Researcher: The binder covers a largely hydrophobic surface of strands, helices and loops on an Fe2OG dioxygenase domain-containing protein from Sphingomonadales.

The target sequence is: MTIVDSVARPSPTYKGTDATGRTSYSGDVDPNDPFIIMLQRRIDDLMGIDPAFGETIQGQRYQPGQEFRGHYDHFLPSQHFWDAEQRRGGQRSWTAMAYLNAVEEGGTTDFTRLPLSIPPQPGALLIWNNMKPDGTPNPNAMHAGMPVVRGVKYVLTKWYRARPWC

The starting design, a 66-residue minibinder, is: MKKYEYVDVSDVDEEKIKELANYPGLPSGLKKRIKERKSKLVVHFSDEDGILPFLINLPENFKDLS

Predicted structure:
Amino acid sequence: MTIVDSVARPSPTYKGTDATGRTSYSGDVDPNDPFIIMLQRRIDDLMGIDPAFGETIQGQRYQPGQEFRGHYDHFLPSQHFWDAEQRRGGQRSWTAMAYLNAVEEGGTTDFTRLPLSIPPQPGALLIWNNMKPDGTPNPNAMHAGMPVVRGVKYVLTKWYRARPWC
Amino acid sequence: MKKYEYVDVSDVDEEKIKELANYPGLPSGLKKRIKERKSKLVVHFSDEDGILPFLINLPENFKDLS
Repeated sequence: MTIVDSVARPSPTYKGTDATGRTSYSGDVDPNDPFIIMLQRRIDDLMGIDPAFGETIQGQRYQPGQEFRGHYDHFLPSQHFWDAEQRRGGQRSWTAMAYLNAVEEGGTTDFTRLPLSIPPQPGALLIWNNMKPDGTPNPNAMHAGMPVVRGVKYVLTKWYRARPWC
Repeated sequence: MKKYEYVDVSDVDEEKIKELANYPGLPSGLKKRIKERKSKLVVHFSDEDGILPFLINLPENFKDLS
């Protein structure tokens, strides 16, 4: 995917995962790219969420052997950046992840506390709640990007915050 | 031990649809998609620790601008 390759860059907000958990490339995409503008509008409309609650969409690329071990998307109070994230937007309430391409082998999204493994499907949008209705973390939202065996995996991820982010 | 069920909303009765669509805190657009049977997979749990991962197809033309 040329959009992800040309605009993705490392994101500081991802560095709160475990020390060995991620070998994929991640970064914000160009928010002025016409495809990104269209995609964000479609995701926001599909969710029925005011765009002001959405973070800048991020791109992820997994080459063969790359993975993202089990993690949550929500922030933890123990993380150094917790205070900054609470001042801007609060918790990540919902994740919407778009699969951009087919992967020859591997690269499933596994919800590791569930018997749920989702293979990449071009044009599919995978959505999950990081918070329970009472506002506490959803422990079943633990998920992993399993190693890509053959091919390359591209996804775009949109996080929605509990409060306006923009 | 918690119970989990996997639901294809295109393949369940209206009673199940109403139950899923009334999950607390569900964004209005997702509620609408469930009622219209447009989500392929909804995970529903029998207690308060539930998750609702949805596998929703975007139209293929979103790739035309890559």

Modeller: All the structures and shifts in binding here are computed, not measured. The binder's third strand pairs with the target backbone around L125 and I127. Changes are always in the binder, and the residues they touch belong to the target.

Researcher: The first mutant has Y23R, R33K and F54L. Y23 rests on target P133, R33 on L46, and F54 makes a backbone hydrogen bond with I127. Could these changes tighten the hold?

Modeller: No, a looser hold is predicted. K33 and L54 keep the old contacts, but R23 finds no lasting partner, and binder P24 also leaves target P133. Losing the ring against that proline may contribute.

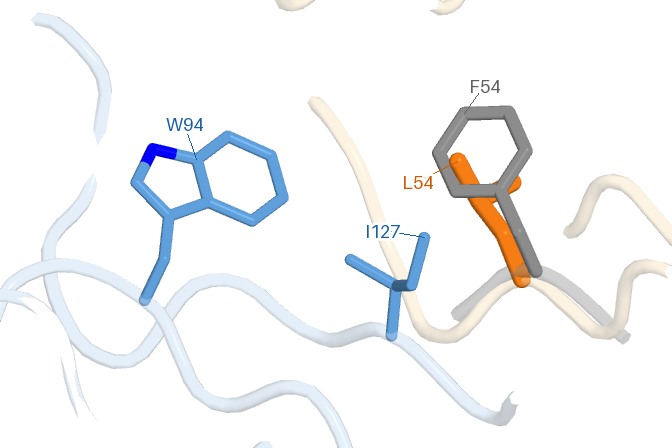
F54L near target W94 and I127, with the old side chain gray, the new one orange and target residues blue. These views use one predicted model apiece and draw its polar contacts as dashes; a bond that most other predictions lack is treated as absent in the text.

Researcher: Do P27E, S28A and L58V make the association less stable? P27 lies against target M47, I49 and W94, and S28 grazes M47 and G48. L58 touches L125 and bonds to the G123 backbone.

Modeller: Yes, it is predicted to be less stable, and no reliable arrangement emerges. A charge in a greasy patch or a shorter side chain at binder position 58 could be responsible.

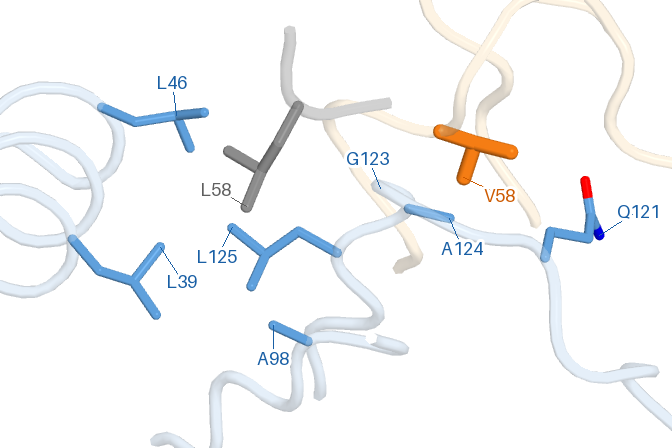
L58V, laid onto the earlier pose, near target L39, G123 and L125.

Researcher: S28E, L52I and K63I replace the serine beside target M47, a leucine whose backbone bonds to N129, and a lysine touching M1. Is complex formation favoured or disfavoured?

Modeller: Neither, in the prediction. E28 skims M47 and I52 keeps the bond. I63 settles against target F35, L39 and L100, but binder F62 leaves F35 and L100, so one hydrophobic contact apparently just replaces another.

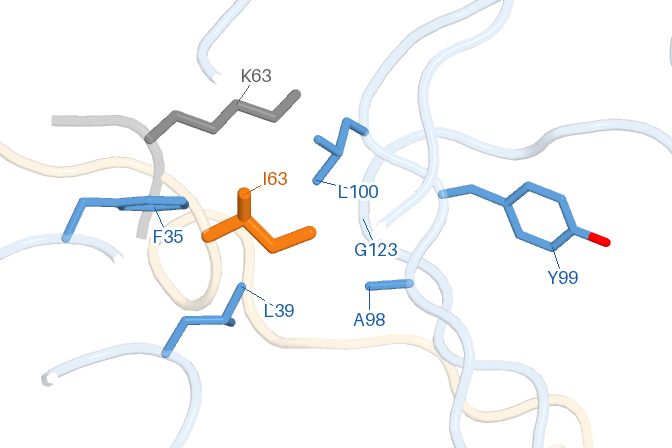
K63I near target F35, L39 and L100, with the old binder laid onto the new pose.

Researcher: Could L30W with L58Q tighten the hold? L30 nestles among target M47, W94 and I127, and L58 against G123 and L125.

Modeller: No, the computed hold is looser, with the placement uncertain. Tryptophan may crowd its site, while glutamine puts a polar amide on a hydrophobic surface.

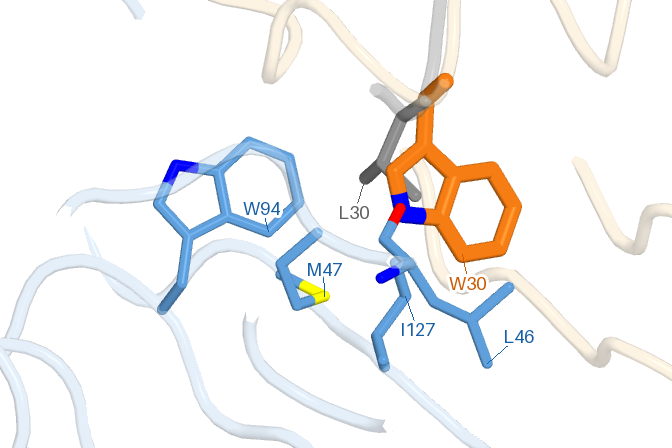
L30W near target L46, M47, W94 and I127.

Researcher: N57 brushes target G123, A124 and L125, and P59 leans on R42. Do N57Q and P59Y destabilise the association?

Modeller: No, predicted stability is about the same. Q57 hydrogen-bonds to target Q121, while Y59 only skirts Q121 through G123. Binder F62 loses target F35 and L100, perhaps offsetting the new bond.

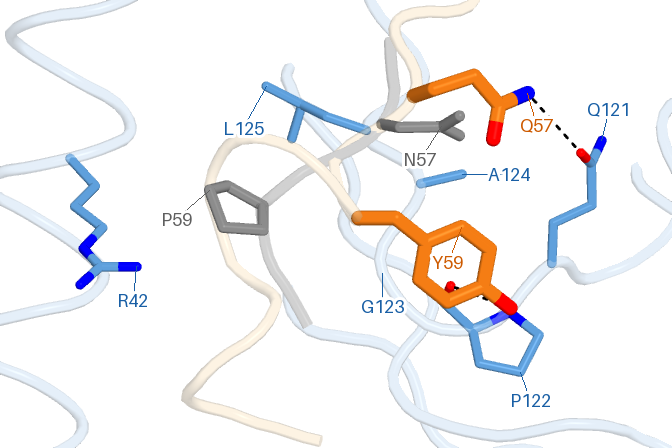
P59Y and N57Q near target R42, Q121, P122 and G123.

Researcher: Is the complex favoured or disfavoured by L30H, F54W and L65I? L30 sits by target W94, F54 pairs with I127, and L65 touches F35 and M38.

Modeller: Strongly disfavoured, by prediction, with no dependable pose. Both rings tried at binder position 30 accompany losses, suggesting that leucine fits better, though the bulk of W54 could also matter.

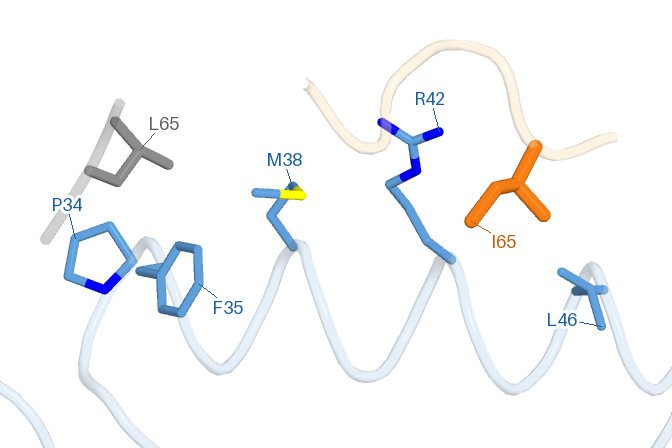
L65I, laid onto the earlier pose, near target P34, F35 and M38.

Researcher: P27I and L58F swap the proline on target M47, I49 and W94 and the leucine on G123 and L125. Could they strengthen the grip?

Modeller: No, a much weaker grip is expected, and the binder cannot be placed confidently. Both replacements are hydrophobic, so shape probably matters: proline restrains its loop, and phenylalanine may be too broad.

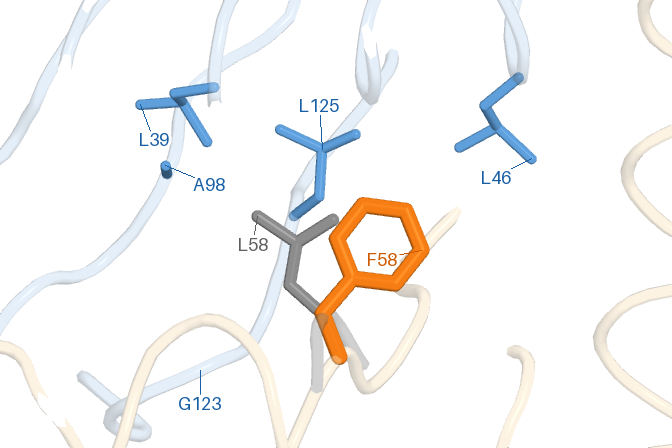
L58F near target L39, L46, G123 and L125.

Researcher: Do P24L, G29A and L55M make the association less stable? P24 touches target P133, G29 bonds to the M47 backbone, and L55 covers I118 and L126.

Modeller: Yes, far less stable in the model, with no trustworthy structure. Even a methyl group might obstruct the close backbone approach that glycine allows, but the three changes cannot be separated.

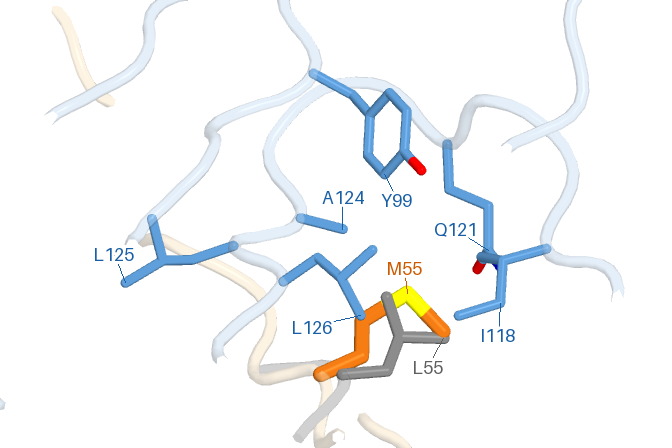
L55M near target I118, A124 and L126.

Researcher: Consider Y23R, F62A and L65T. Y23 meets target P133, F62 meets F35, L100 and G123, and L65 meets F35 and M38. Favoured or disfavoured?

Modeller: The prediction is disfavoured. None of the new residues keeps a persistent contact. Alanine and threonine offer little hydrophobic surface, which plausibly releases the binder's tail from the target's F35 patch.

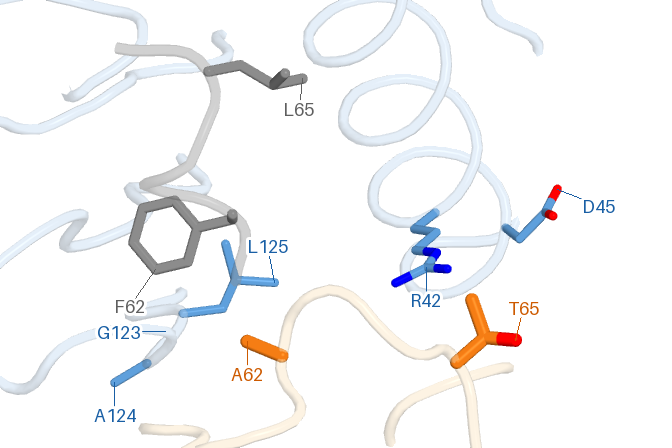
F62A and L65T near target R42, D45 and G123, with the old binder laid onto the new pose.

Researcher: Could P27D, F45I and I56R give a tighter hold? P27 touches target M47, I49 and W94, and F45 touches L114. I56 contacts L46 and I127 and pairs with the L125 backbone.

Modeller: No, the predicted hold is far looser and the pose unresolved. Two charges would land on hydrophobic surfaces, where shedding their water is probably costly.

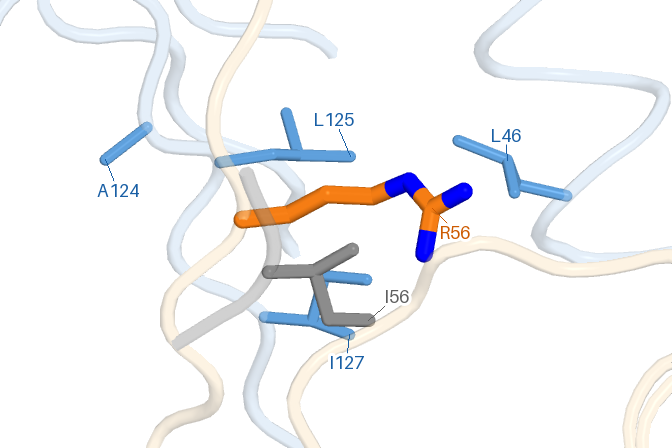
I56R near target L46, L125 and I127.

Researcher: Y6 rests on target P115 and L116 and hydrogen-bonds to the P115 backbone, while L41 grazes L116 and I118. Do Y6F and L41H reduce stability?

Modeller: No, computed stability is little changed. F6 retains L116 without the bond, and H41 has no regular partner. The tyrosine hydroxyl seems dispensable.

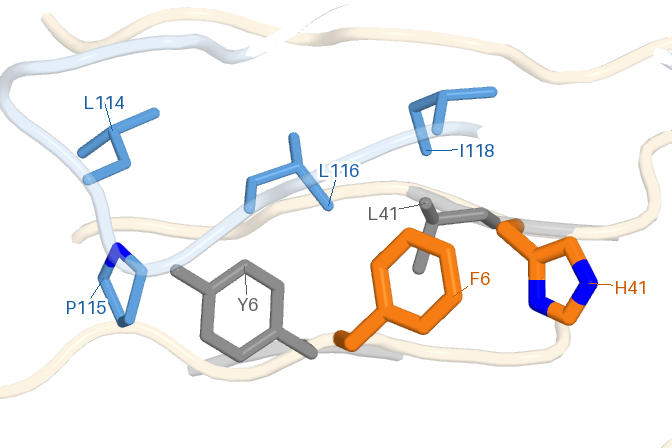
Y6F and L41H near target P115, L116 and I118.

Researcher: P53 lies on target F111 and L116, and F54 pairs with I127. Do P53D and F54L favour or disfavour the complex?

Modeller: Neither, as modelled. D53 still touches F111, and L54 keeps the pairing, which needs only backbone atoms. This suggests F54L was not the main liability in the first mutant.

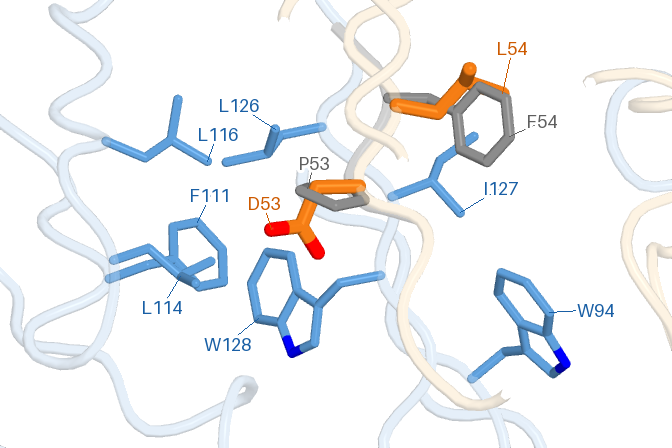
P53D and F54L near target F111, L116 and I127.

Researcher: Could E48D and F54I tighten the hold? E48 has no consistent partner, and F54 has its backbone bond to target I127.

Modeller: Yes, a tighter hold is predicted, making this the best design so far, and both changes carry forward. D48 just reaches target K132, and I54 keeps the bond. Charge attraction or isoleucine's preference for strands may help, but the contacts explain little.

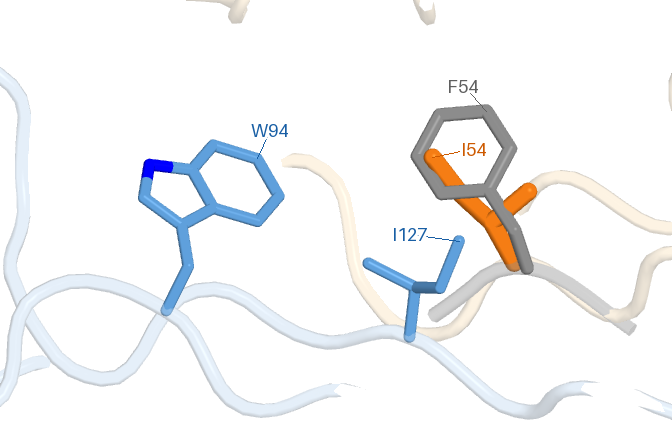
F54I near target W94 and I127.

Researcher: In that design, Y23 hydrogen-bonds to target N129, Y23 and P24 touch P133, and I54 pairs with I127. Do Y23F, P24M and I54V destabilise the association?

Modeller: Yes, severely in the prediction, leaving no credible pose. Phenylalanine lacks the hydroxyl, methionine frees the loop, and valine trims the strand's side chain. Any could matter, though both replacements of P24 coincide with large losses.

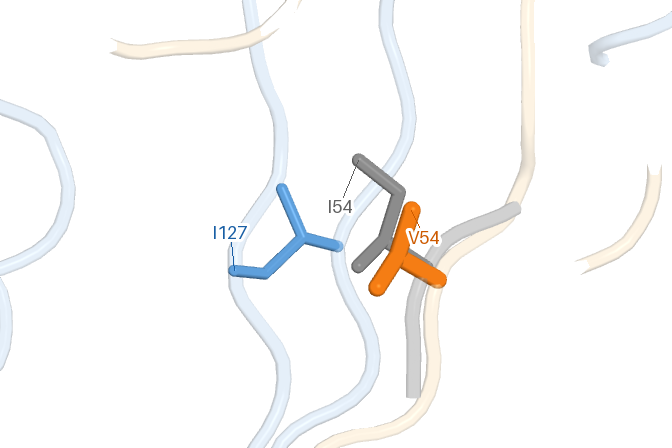
I54V near target I127.

Researcher: What about Y4I, F62L and L65V? Y4 covers target L114 and P115, F62 touches F35, L39 and G123, and L65 brushes F35 and R42. Is formation favoured?

Modeller: It is predicted to be disfavoured relative to the best design so far. I4 hardly reaches L114 and L62 loses F35, although V65 contacts F35 and L100. Smaller side chains probably cover less than the two rings.

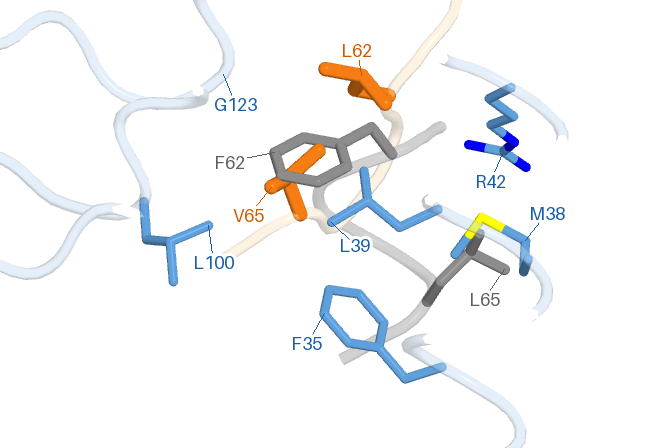
F62L and L65V near target F35, L39, L100 and G123.

Researcher: Could G29F, F45T and L55M improve the grip? G29 bonds to the target's M47 backbone, F45 touches L114 and N140, and L55 touches L126.

Modeller: No, the modelled grip is much looser, with no convincing placement. A ring replacing glycine may clash. All three positions have featured in earlier large losses, so the cause stays ambiguous.

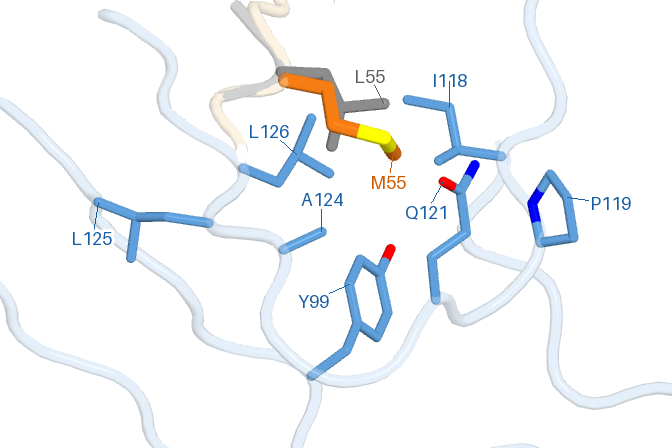
L55M near target I118, A124 and L126.

Researcher: Do R33L, I56A and F62W make the association less stable? R33 touches target L46, I56 touches L46 and I127 while pairing with L125, and F62 meets F35, L39 and G123.

Modeller: No, it is predicted to become more stable, and all three join the best design so far. L33 keeps L46, and A56 keeps only the backbone pairing. W62 spreads over F35, L100, P122 and G123, and its backbone bonds to R42. A larger ring plausibly suits this patch, given the losses with alanine and leucine, but its share is not isolated.

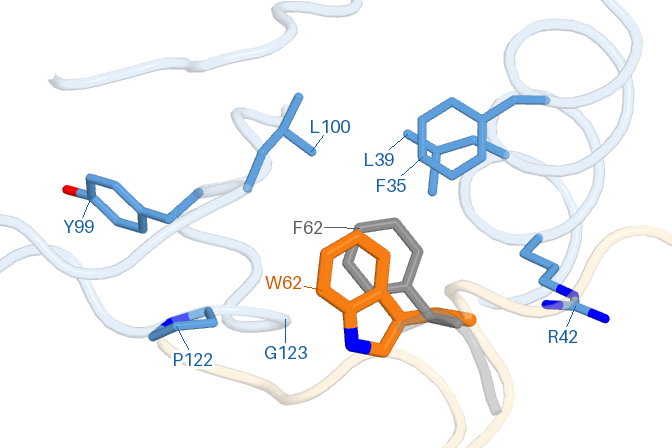
F62W near target F35, R42, L100, P122 and G123.

Researcher: Is formation favoured or disfavoured by K2A, L41F and P53A? K2 has no stable contact, L41 touches target L116, and P53 touches F111, L116 and L126.

Modeller: Favoured, by prediction, and all three are kept. A2 remains free, F41 spans L116 and I118, and A53 lightly touches L116, I127 and W128. Binder V43 gains L116 and binder L52 pairs backbones with N129, while binder Y6 and Y23 lose hydrogen bonds. Broader hydrophobic cover and a more regular strand may outweigh those losses.

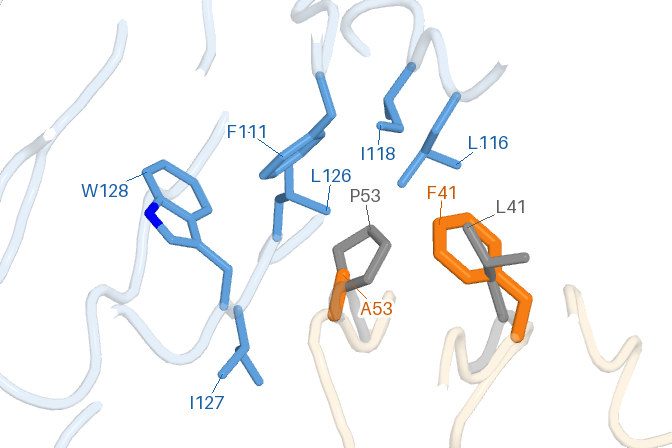
P53A and L41F near target F111, L116, I118 and W128.

Researcher: Which design is best overall?

Modeller: That one, carrying K2A, R33L, L41F, E48D, P53A, F54I, I56A and F62W. It is predicted to bind far better than the start, with a confidently modelled interface.

Its sequence is: MAKYEYVDVSDVDEEKIKELANYPGLPSGLKKLIKERKSKFVVHFSDDDGILAILANLPENWKDLS

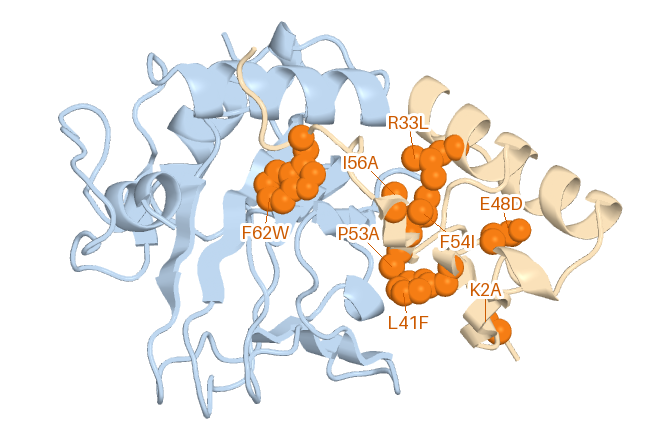
The final complex, with the target pale blue, the binder pale orange and side chains differing from the start as orange spheres.

Researcher: What does this target want from a binder?

Modeller: The predictions favour a strand whose residues 52, 54, 56 and 58 pair with the backbone of target N129, I127, L125 and G123. Isoleucine suits binder position 54, alanine suffices at 53 and 56, and leucine is preferred at 55 and 58.

On one side, they favour binder P24 against target P133, and P27, G29, L30 and L33 over the target's L46, M47, I49 and W94 patch. Elsewhere they favour aromatic rings: binder Y4, F41 and F45 along target L114 through I118, and W62, with L65 beside it, at target F35. Binder D49 adds a salt bridge to target K132.

They argue against charges at binder positions 27 and 56, rings at 30, any side chain at 29, replacing the loop prolines 24 and 27, and shrinking 62. Because every mutant combines changes, these preferences remain inferences.